The surface covered by the binder was a mostly helical face of a MarR family transcriptional regulator from Chloroflexota. An arginine-rich stretch lay at one end, and a patch of nonpolar side chains around a tryptophan lay at the other. The binder was a 94-residue minibinder. All structures and binding outcomes here were predicted from computed models, and none was measured.

Target sequence: MKEELIEKVIKSRRHMNRFIREGSVESWINLNLTIPQMKCLSYISQHGKTNLSGLAAGINVTPANVTGIVDRLVAQGFVTRNPDSADRRVIWLGVTEIGESTLSNLREGRSGKMRELLECLSDNELSIVSQSFDILAGAVNKLKESDDGND

Starting binder sequence: SPPATEDEEDDVADAVLDALDKILFSGLIDTPEDLFDRMADFLEERYGSPEAVEAFRRLARGEDVSGYVAQRTPPAVAVGTLMKLAPALKKKFN

Folding the sequences together gives this model.
Amino acid sequence: MKEELIEKVIKSRRHMNRFIREGSVESWINLNLTIPQMKCLSYISQHGKTNLSGLAAGINVTPANVTGIVDRLVAQGFVTRNPDSADRRVIWLGVTEIGESTLSNLREGRSGKMRELLECLSDNELSIVSQSFDILAGAVNKLKESDDGND
Amino acid sequence: SPPATEDEEDDVADAVLDALDKILFSGLIDTPEDLFDRMADFLEERYGSPEAVEAFRRLARGEDVSGYVAQRTPPAVAVGTLMKLAPALKKKFN
């Protein structure tokens, strides 16, 4: 019956979600990246190019506090200090490739566990899963067309 | 309220973890109090349970809330999920 199939799909999704969500929190807990460090890293990434003064003002903390956080981020390989080409007394902060990858994973945290799950599947199994998600994406579009339709 | 079924417990745990992901990785959290305030808002909005918010407040103070969690109502399951994660999350606010 349709109702039984719906319940089976919902139950399977719950099982998968439990794995994905637990892994997301576990992944971050095991990283050597605290909340203050993540806030600084995110700000530098979002603003592209900033110095310590801009960062301190942008996240509303003292220069002394932000210097300590940045020092740790540099030591961990997430942030770089780059002298300005025209005035070497000016130091610009940047996010490393590892730092950008880490932010991307945390922003989509559950997506990283989803990739791990999918990488366990055969090509044939991936094709079946892909078709299933295509069906669901089509259903979303159907619902959006109903919302955008004549009121 | 009746105790949650196993499926309801899974749904509650998923909702709490989803809220945590959104709150923690928003870039807006500085202190444990910031996290507490936003999670308390989530519990109030989702469950409308003053008892659950108070139990969470007690948990944030380091008090034992096992008696409330043992009720296994949907809001009690939410607090129980937070109780399991609280020690590890507190370490992140250095």

In the starting model, the binder's first helix set Asp10, Asp11, Asp18 and Asp21 against target arginines, and Leu24 and Phe25 against target Trp28. The following loop reached target Lys39, while the fifth helix lay over target Ile29 and Ile35. Each step was made on the baseline, the best design up to that point, beginning with this one.

The first step combined L89V and K92P, which according to the model likely diminished binding. In the binder's fifth helix, Leu89 had only grazed target Trp28, but Lys92 had hydrogen-bonded to the target backbone at Trp28, Ile29, Leu31, Leu33 and Ile35. The variant could not be placed reliably on the target. Proline lacks lysine's amino group and disrupts helices, making it a plausible cause, though the replacements were not separated. Neither was kept.

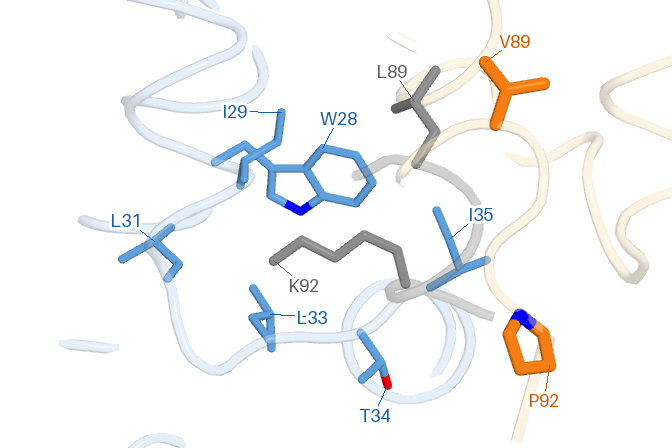
K92P and L89V laid onto the earlier pose near target Trp28, Ile29 and Ile35, with old side chains gray, new ones orange and target residues blue. Dashes in these pictures mark polar contacts in a single prediction; only those that persist from model to model count as bonds in the text.

With F25V and K92S in place, the binder was predicted to underperform the baseline. Binder Phe25 had rested against target Trp28, Met38 and Leu106, while binder Lys92 had reached the target backbone. Both new side chains were shorter and may have fallen short of those partners, but no dependable complex emerged to show it. The pair was dropped.

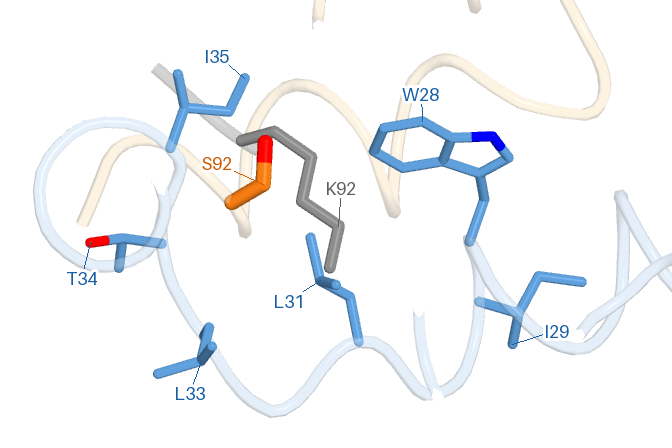
K92S beside target Trp28, Ile29, Leu31, Leu33 and Ile35.

Variant D14N, outcome: binder likely looser than the baseline. Asp14, in the binder's first helix, had lightly touched target Arg14, Asn17, Arg18 and Arg21. Asparagine has nearly the same shape without the negative charge, so attraction to these arginines may have fallen. The variant's placement was uncertain, and the starting design remained the baseline.

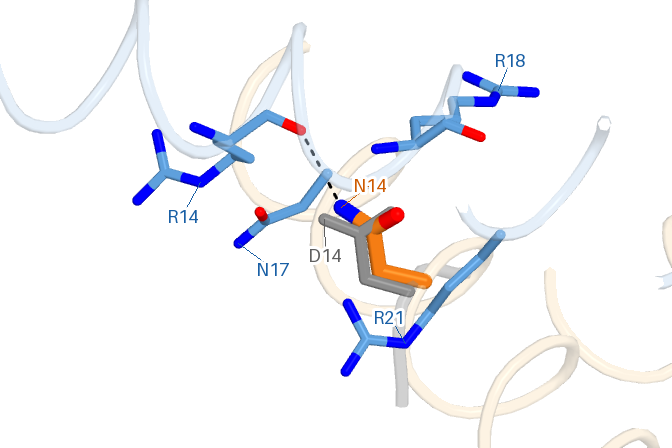
D14N among target Arg14, Asn17, Arg18 and Arg21.

The next step joined D14N with F25A and G27L, and the point to note was that the set strengthened the predicted interaction. Binder Asn14 now hydrogen-bonded to the backbone of target Arg14 and Arg18 and lay against Asn17, Arg18 and Arg21. Binder Ala25 gave up the phenylalanine's packing and only brushed target Trp28. In the binder loop, Leu27 kept glycine's backbone hydrogen bond to target Lys39 and added packing against Trp28, Met38 and Lys39.

Elsewhere, binder Ala13 met target Arg18 and binder Leu17 met target Val25, while binder Lys92 lost its bond to target Ile29. Leucine appeared to take over the phenylalanine's nonpolar role, although this step could not apportion credit. Since D14N alone had done worse, the accompanying replacements evidently mattered. All three entered the baseline.

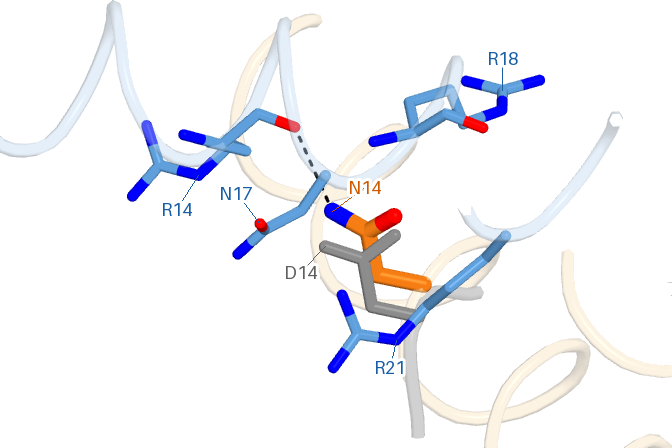
D14N with target Arg14, Asn17, Arg18 and Arg21 around it.

Predicted binding by the variant carrying D21E, D30Q and K92G trailed far behind that of the baseline. Binder Asp21 had hydrogen-bonded to target Ser24 and formed a salt bridge with Arg110, and binder Asp30 had paired with target Lys39. The step lengthened one acid, neutralized the other and removed the side chain of binder Lys92. Any of these could have contributed, and the model found no convincing arrangement. The set was discarded.

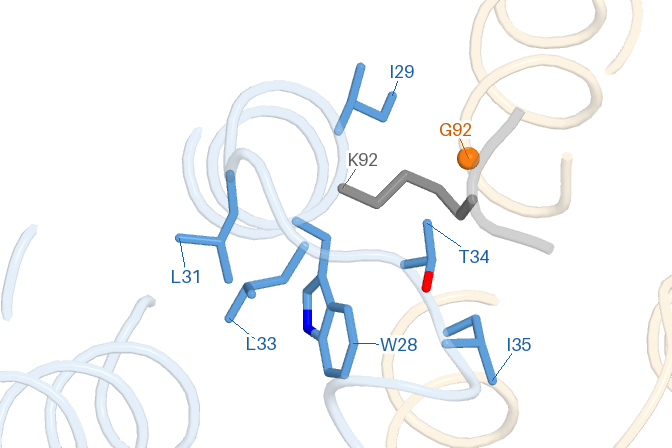
K92G laid onto the earlier pose, near target Trp28, Ile29, Leu31 and Leu33.

Due to D7E and L28F, the modelled interaction was undermined. Binder Asp7 had formed salt bridges with target Lys11 and Arg14, whereas Glu7 only skimmed Arg14. Binder Leu28 had been in faint contact with target Lys39, and Phe28 found no steady partner. Binder Ile29 gained a backbone hydrogen bond to that lysine, but the pair was not kept. The lost salt bridges suggested that the acid's length mattered as well as its charge.

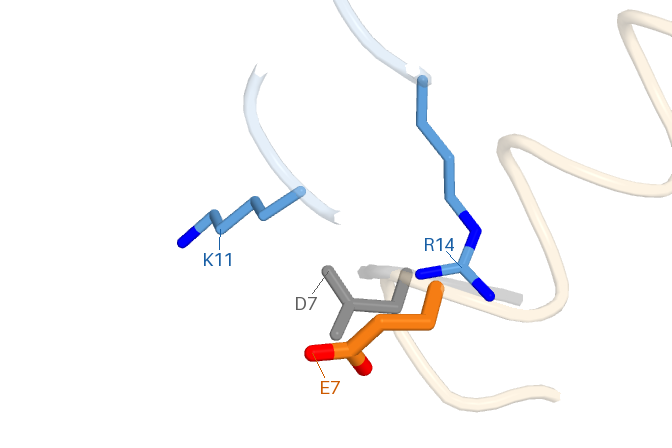
D7E beside target Lys11 and Arg14.

From what the model said, F93S likely diminished binding by a wide margin. Phe93, in the binder's fifth helix, had leaned on target Ile35. A small polar serine offers little to an isoleucine, so losing that nonpolar cover was a reasonable explanation, though the variant had no trustworthy pose. Phenylalanine stayed.

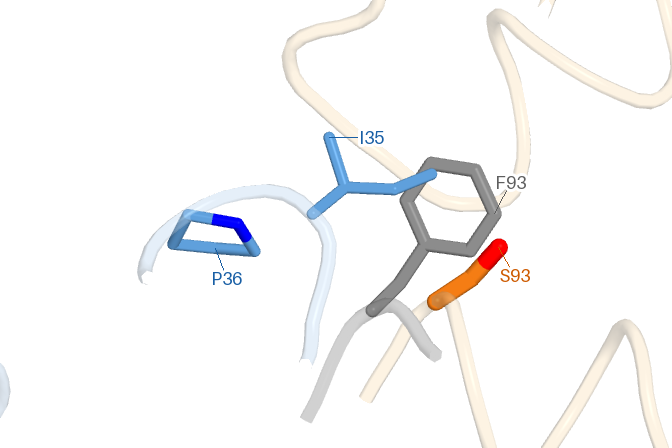
F93S next to target Ile35 and Pro36.

With F93A in place, the binder was expected to fall far short of the baseline, and the model could not settle how it sat. Alanine is nonpolar and suits helices, so serine's polarity could not explain both results. Both replacements removed the large ring that had covered target Ile35, which pointed to a need for bulk. The baseline stood.

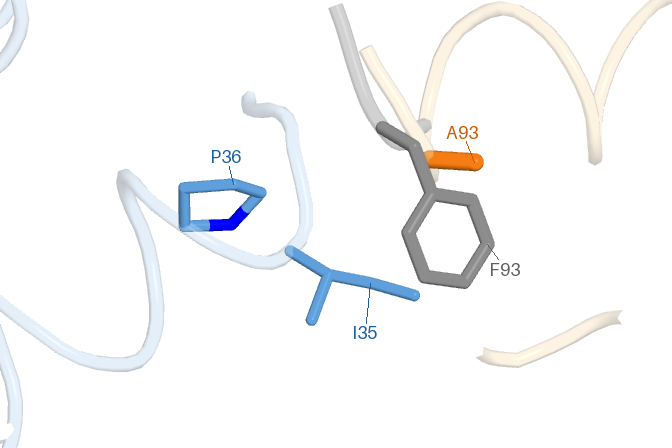
F93A next to target Ile35 and Pro36.

For L27G with L59F, the outcome was a binder likely much looser than the baseline. Glycine removed the binder side chain that had pressed against target Trp28, Met38 and Lys39. Leu59, in the binder's third helix, had no lasting target contact, so any effect there would probably have come through the fold. No reliable complex was obtained, and both replacements were set aside.

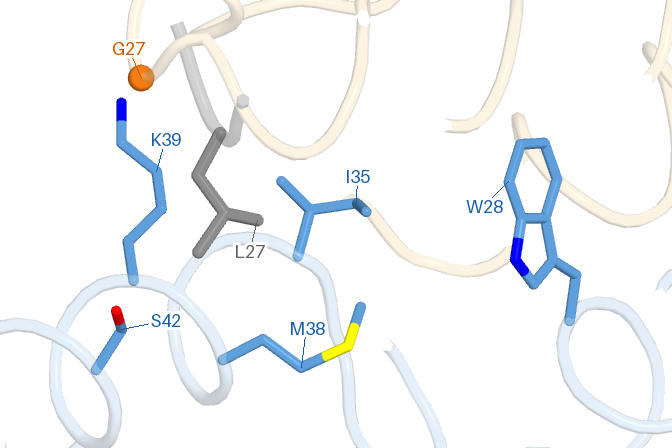
L27G near target Trp28, Ile35, Met38, Lys39 and Ser42.

The thing to know about L17Q was that it weakened the predicted interaction. Binder Leu17 had lain across target Arg21, Glu22 and Val25, while Gln17 instead contacted and hydrogen-bonded to target Arg110. Binder Ile29 and Lys92 gained contacts, but binder Asp7 lost its salt bridge to target Arg14, and binder Asp10 no longer rested on that arginine. The polar side chain may have shifted the first helix away from a better fit. Leucine was retained.

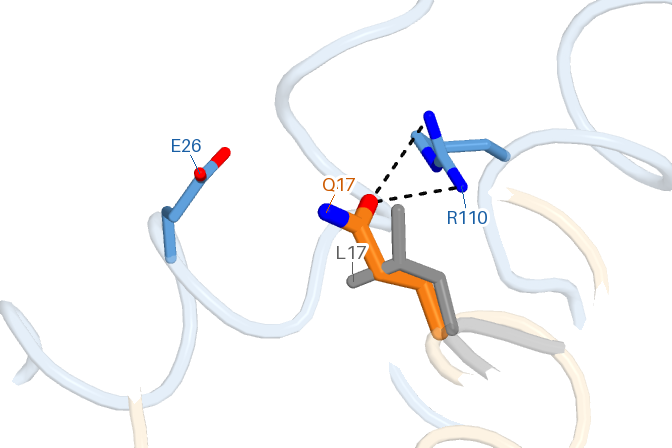
L17Q with target Glu26 and Arg110, the old binder laid onto the new pose.

Computed binding by the L27G variant trailed that of the baseline badly, and its position on the target was unresolved. This single replacement showed that L59F had not been needed for the earlier large loss. With alanine at binder position 25, removing Leu27 probably left target Trp28 and Met38 poorly covered, and glycine may also have loosened the loop. Leu27 stayed.

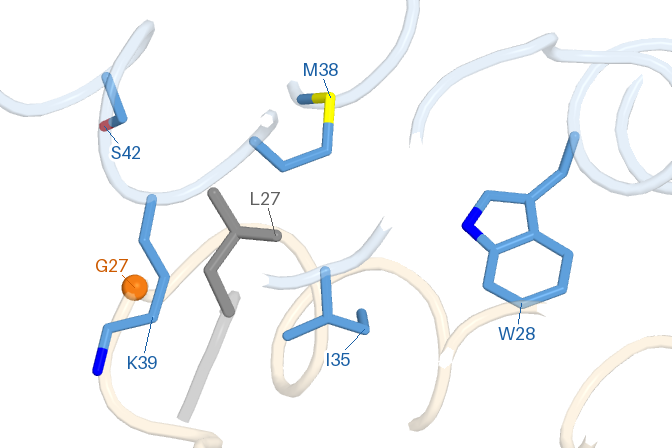
L27G facing target Trp28, Met38 and Lys39.

Owing to L20A, the interaction was predicted to suffer. Leu20, in the binder's first helix, had sat against target Val25, and Ala20 still did. Binder Asp21, Ile29 and Lys92 gained contacts, while binder Asp10 and Asp11 lost packing against target Arg14, as did binder Ala13 against target Arg18. The smaller side chain may have let the helix tilt, but these mixed contacts did not clearly explain the result. It was not carried forward.

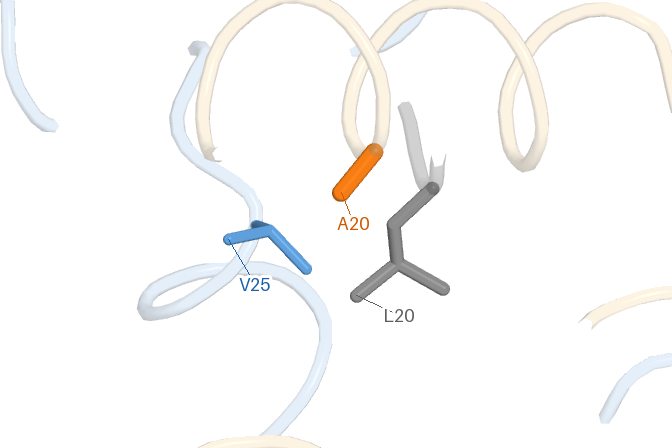
L20A against target Val25.

By the model's account, K22L, L24Q and I29V together likely diminished binding greatly. On the binder, Lys22 had lacked a steady partner, Leu24 had packed against target Trp28, and Ile29 had just reached target Ile35 and Lys39. A polar glutamine facing the tryptophan was the most obvious suspect, but with several replacements and no credible pose this remained an inference. None was adopted.

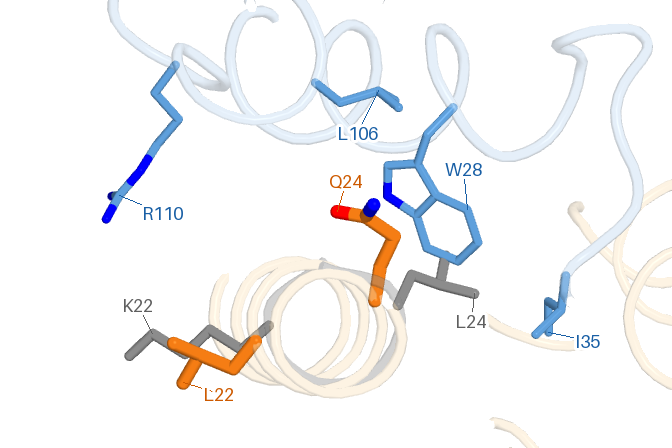
L24Q and K22L near target Trp28, Ile35, Leu106 and Arg110.

With S49D in place, the binder was predicted to outperform the baseline. Position 49 lay in a binder loop, and neither serine nor aspartate made steady contact with the target, so the contacts did not explain the gain. Long-range attraction to the basic target surface or a steadier loop were possibilities only. Asp49 joined the baseline.

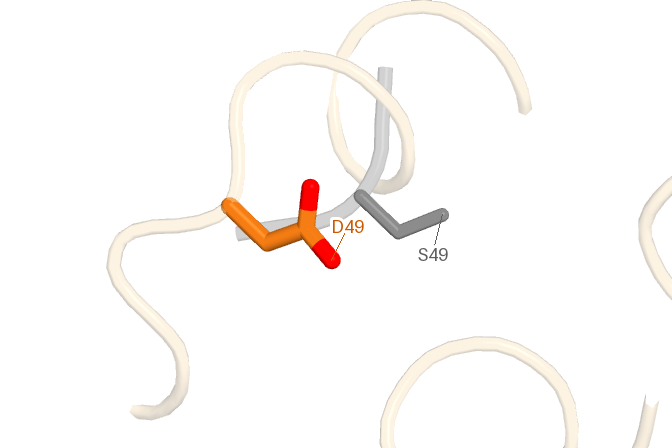
S49D, with no target residue close enough to be drawn.

Variant L24V with F93N, outcome: binder likely far looser than the baseline. Binder Leu24 had contacted target Trp28, and binder Phe93 had covered target Ile35. Both positions lost nonpolar surface, and the model gave no firm placement. The result agreed with the earlier losses of the phenylalanine ring, so it said little about valine by itself. The pair was rejected.

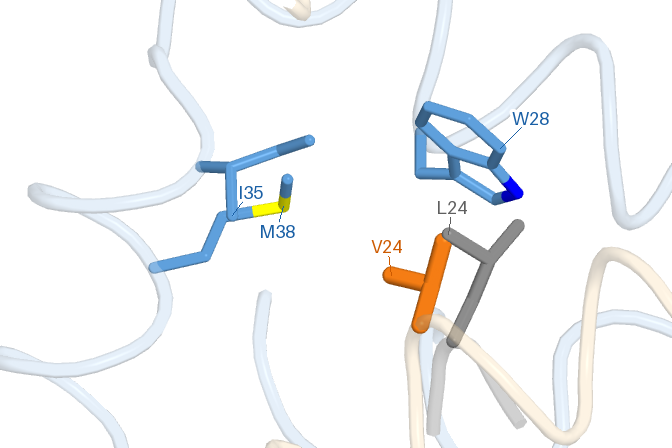
L24V beside target Trp28, Ile35 and Met38.

The finding for D11Y with D18E was that they weakened the modelled interaction. Binder Tyr11 still lay against target Arg14 but could not form the aspartate's salt bridge. Binder Asp18 had bridged target Arg21 and Arg110, whereas Glu18 engaged only Arg21. A new hydrogen bond from binder Asn14 to target Arg21 apparently did not make up for the lost charge pairs. Both aspartates were kept.

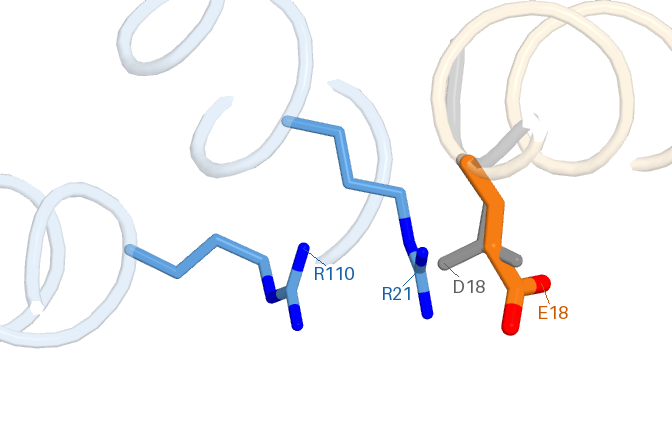
D18E with target Arg21 and Arg110.

Predicted binding by the I29F and M83V variant surpassed that of the baseline. Binder Ile29 had made only glancing contact with target Ile35 and Lys39. Phe29 settled against target Trp28 and Ile35, and its backbone hydrogen-bonded to Lys39. Binder Leu24 also gained a backbone hydrogen bond to target Trp28. In exchange, binder Leu17 left target Val25, and binder Lys92 lost its hydrogen bonds to target Trp28 and Ile35. Position 83, in the binder's fifth helix, had no steady target contact before or after. Fuller coverage of the nonpolar patch by the ring was the likelier explanation, though neither replacement was tested alone. Both were carried forward.

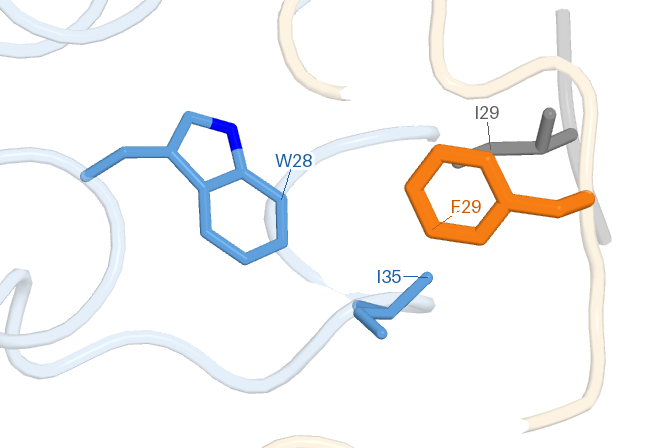
I29F against target Trp28 and Ile35.

That design was the best overall. It carried D14N, F25A, G27L, I29F, S49D and M83V, had a confidently modelled interface, and was predicted to bind far better than the start.

Final binder sequence: SPPATEDEEDDVANAVLDALDKILASLLFDTPEDLFDRMADFLEERYGDPEAVEAFRRLARGEDVSGYVAQRTPPAVAVGTLVKLAPALKKKFN

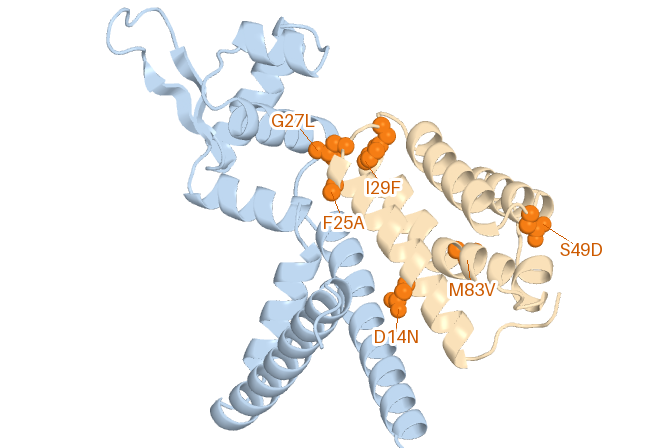
The whole final complex, with the target pale blue, the binder pale orange and side chains that differ from the start as orange spheres.

Along the target's basic stretch, the predictions favored a binder helix with aspartates at positions 7, 10, 11, 18 and 21 facing target Arg14, Arg18, Arg21 and Arg110, followed by a loop aspartate at 30 for target Lys39. Variants that lengthened or neutralized those acids fared worse wherever tried, always alongside other replacements. Asparagine at binder position 14 was favored only in company with Ala25 and Leu27. Near target Val25, leucine was preferred to glutamine at binder position 17 and to alanine at 20.

Over target Trp28, Ile35 and Met38, the predictions favored large nonpolar side chains. The evidence was clearest for binder Leu27 and Phe93, where single replacements caused large losses. Support for binder Leu24 and Phe29, and for a lysine at 92 reaching the target backbone, came from contacts and combined replacements. The changes to avoid were shrinking these side chains without a neighbor to fill the space, putting polar groups on the nonpolar patch, and assuming that glutamate could stand in for aspartate.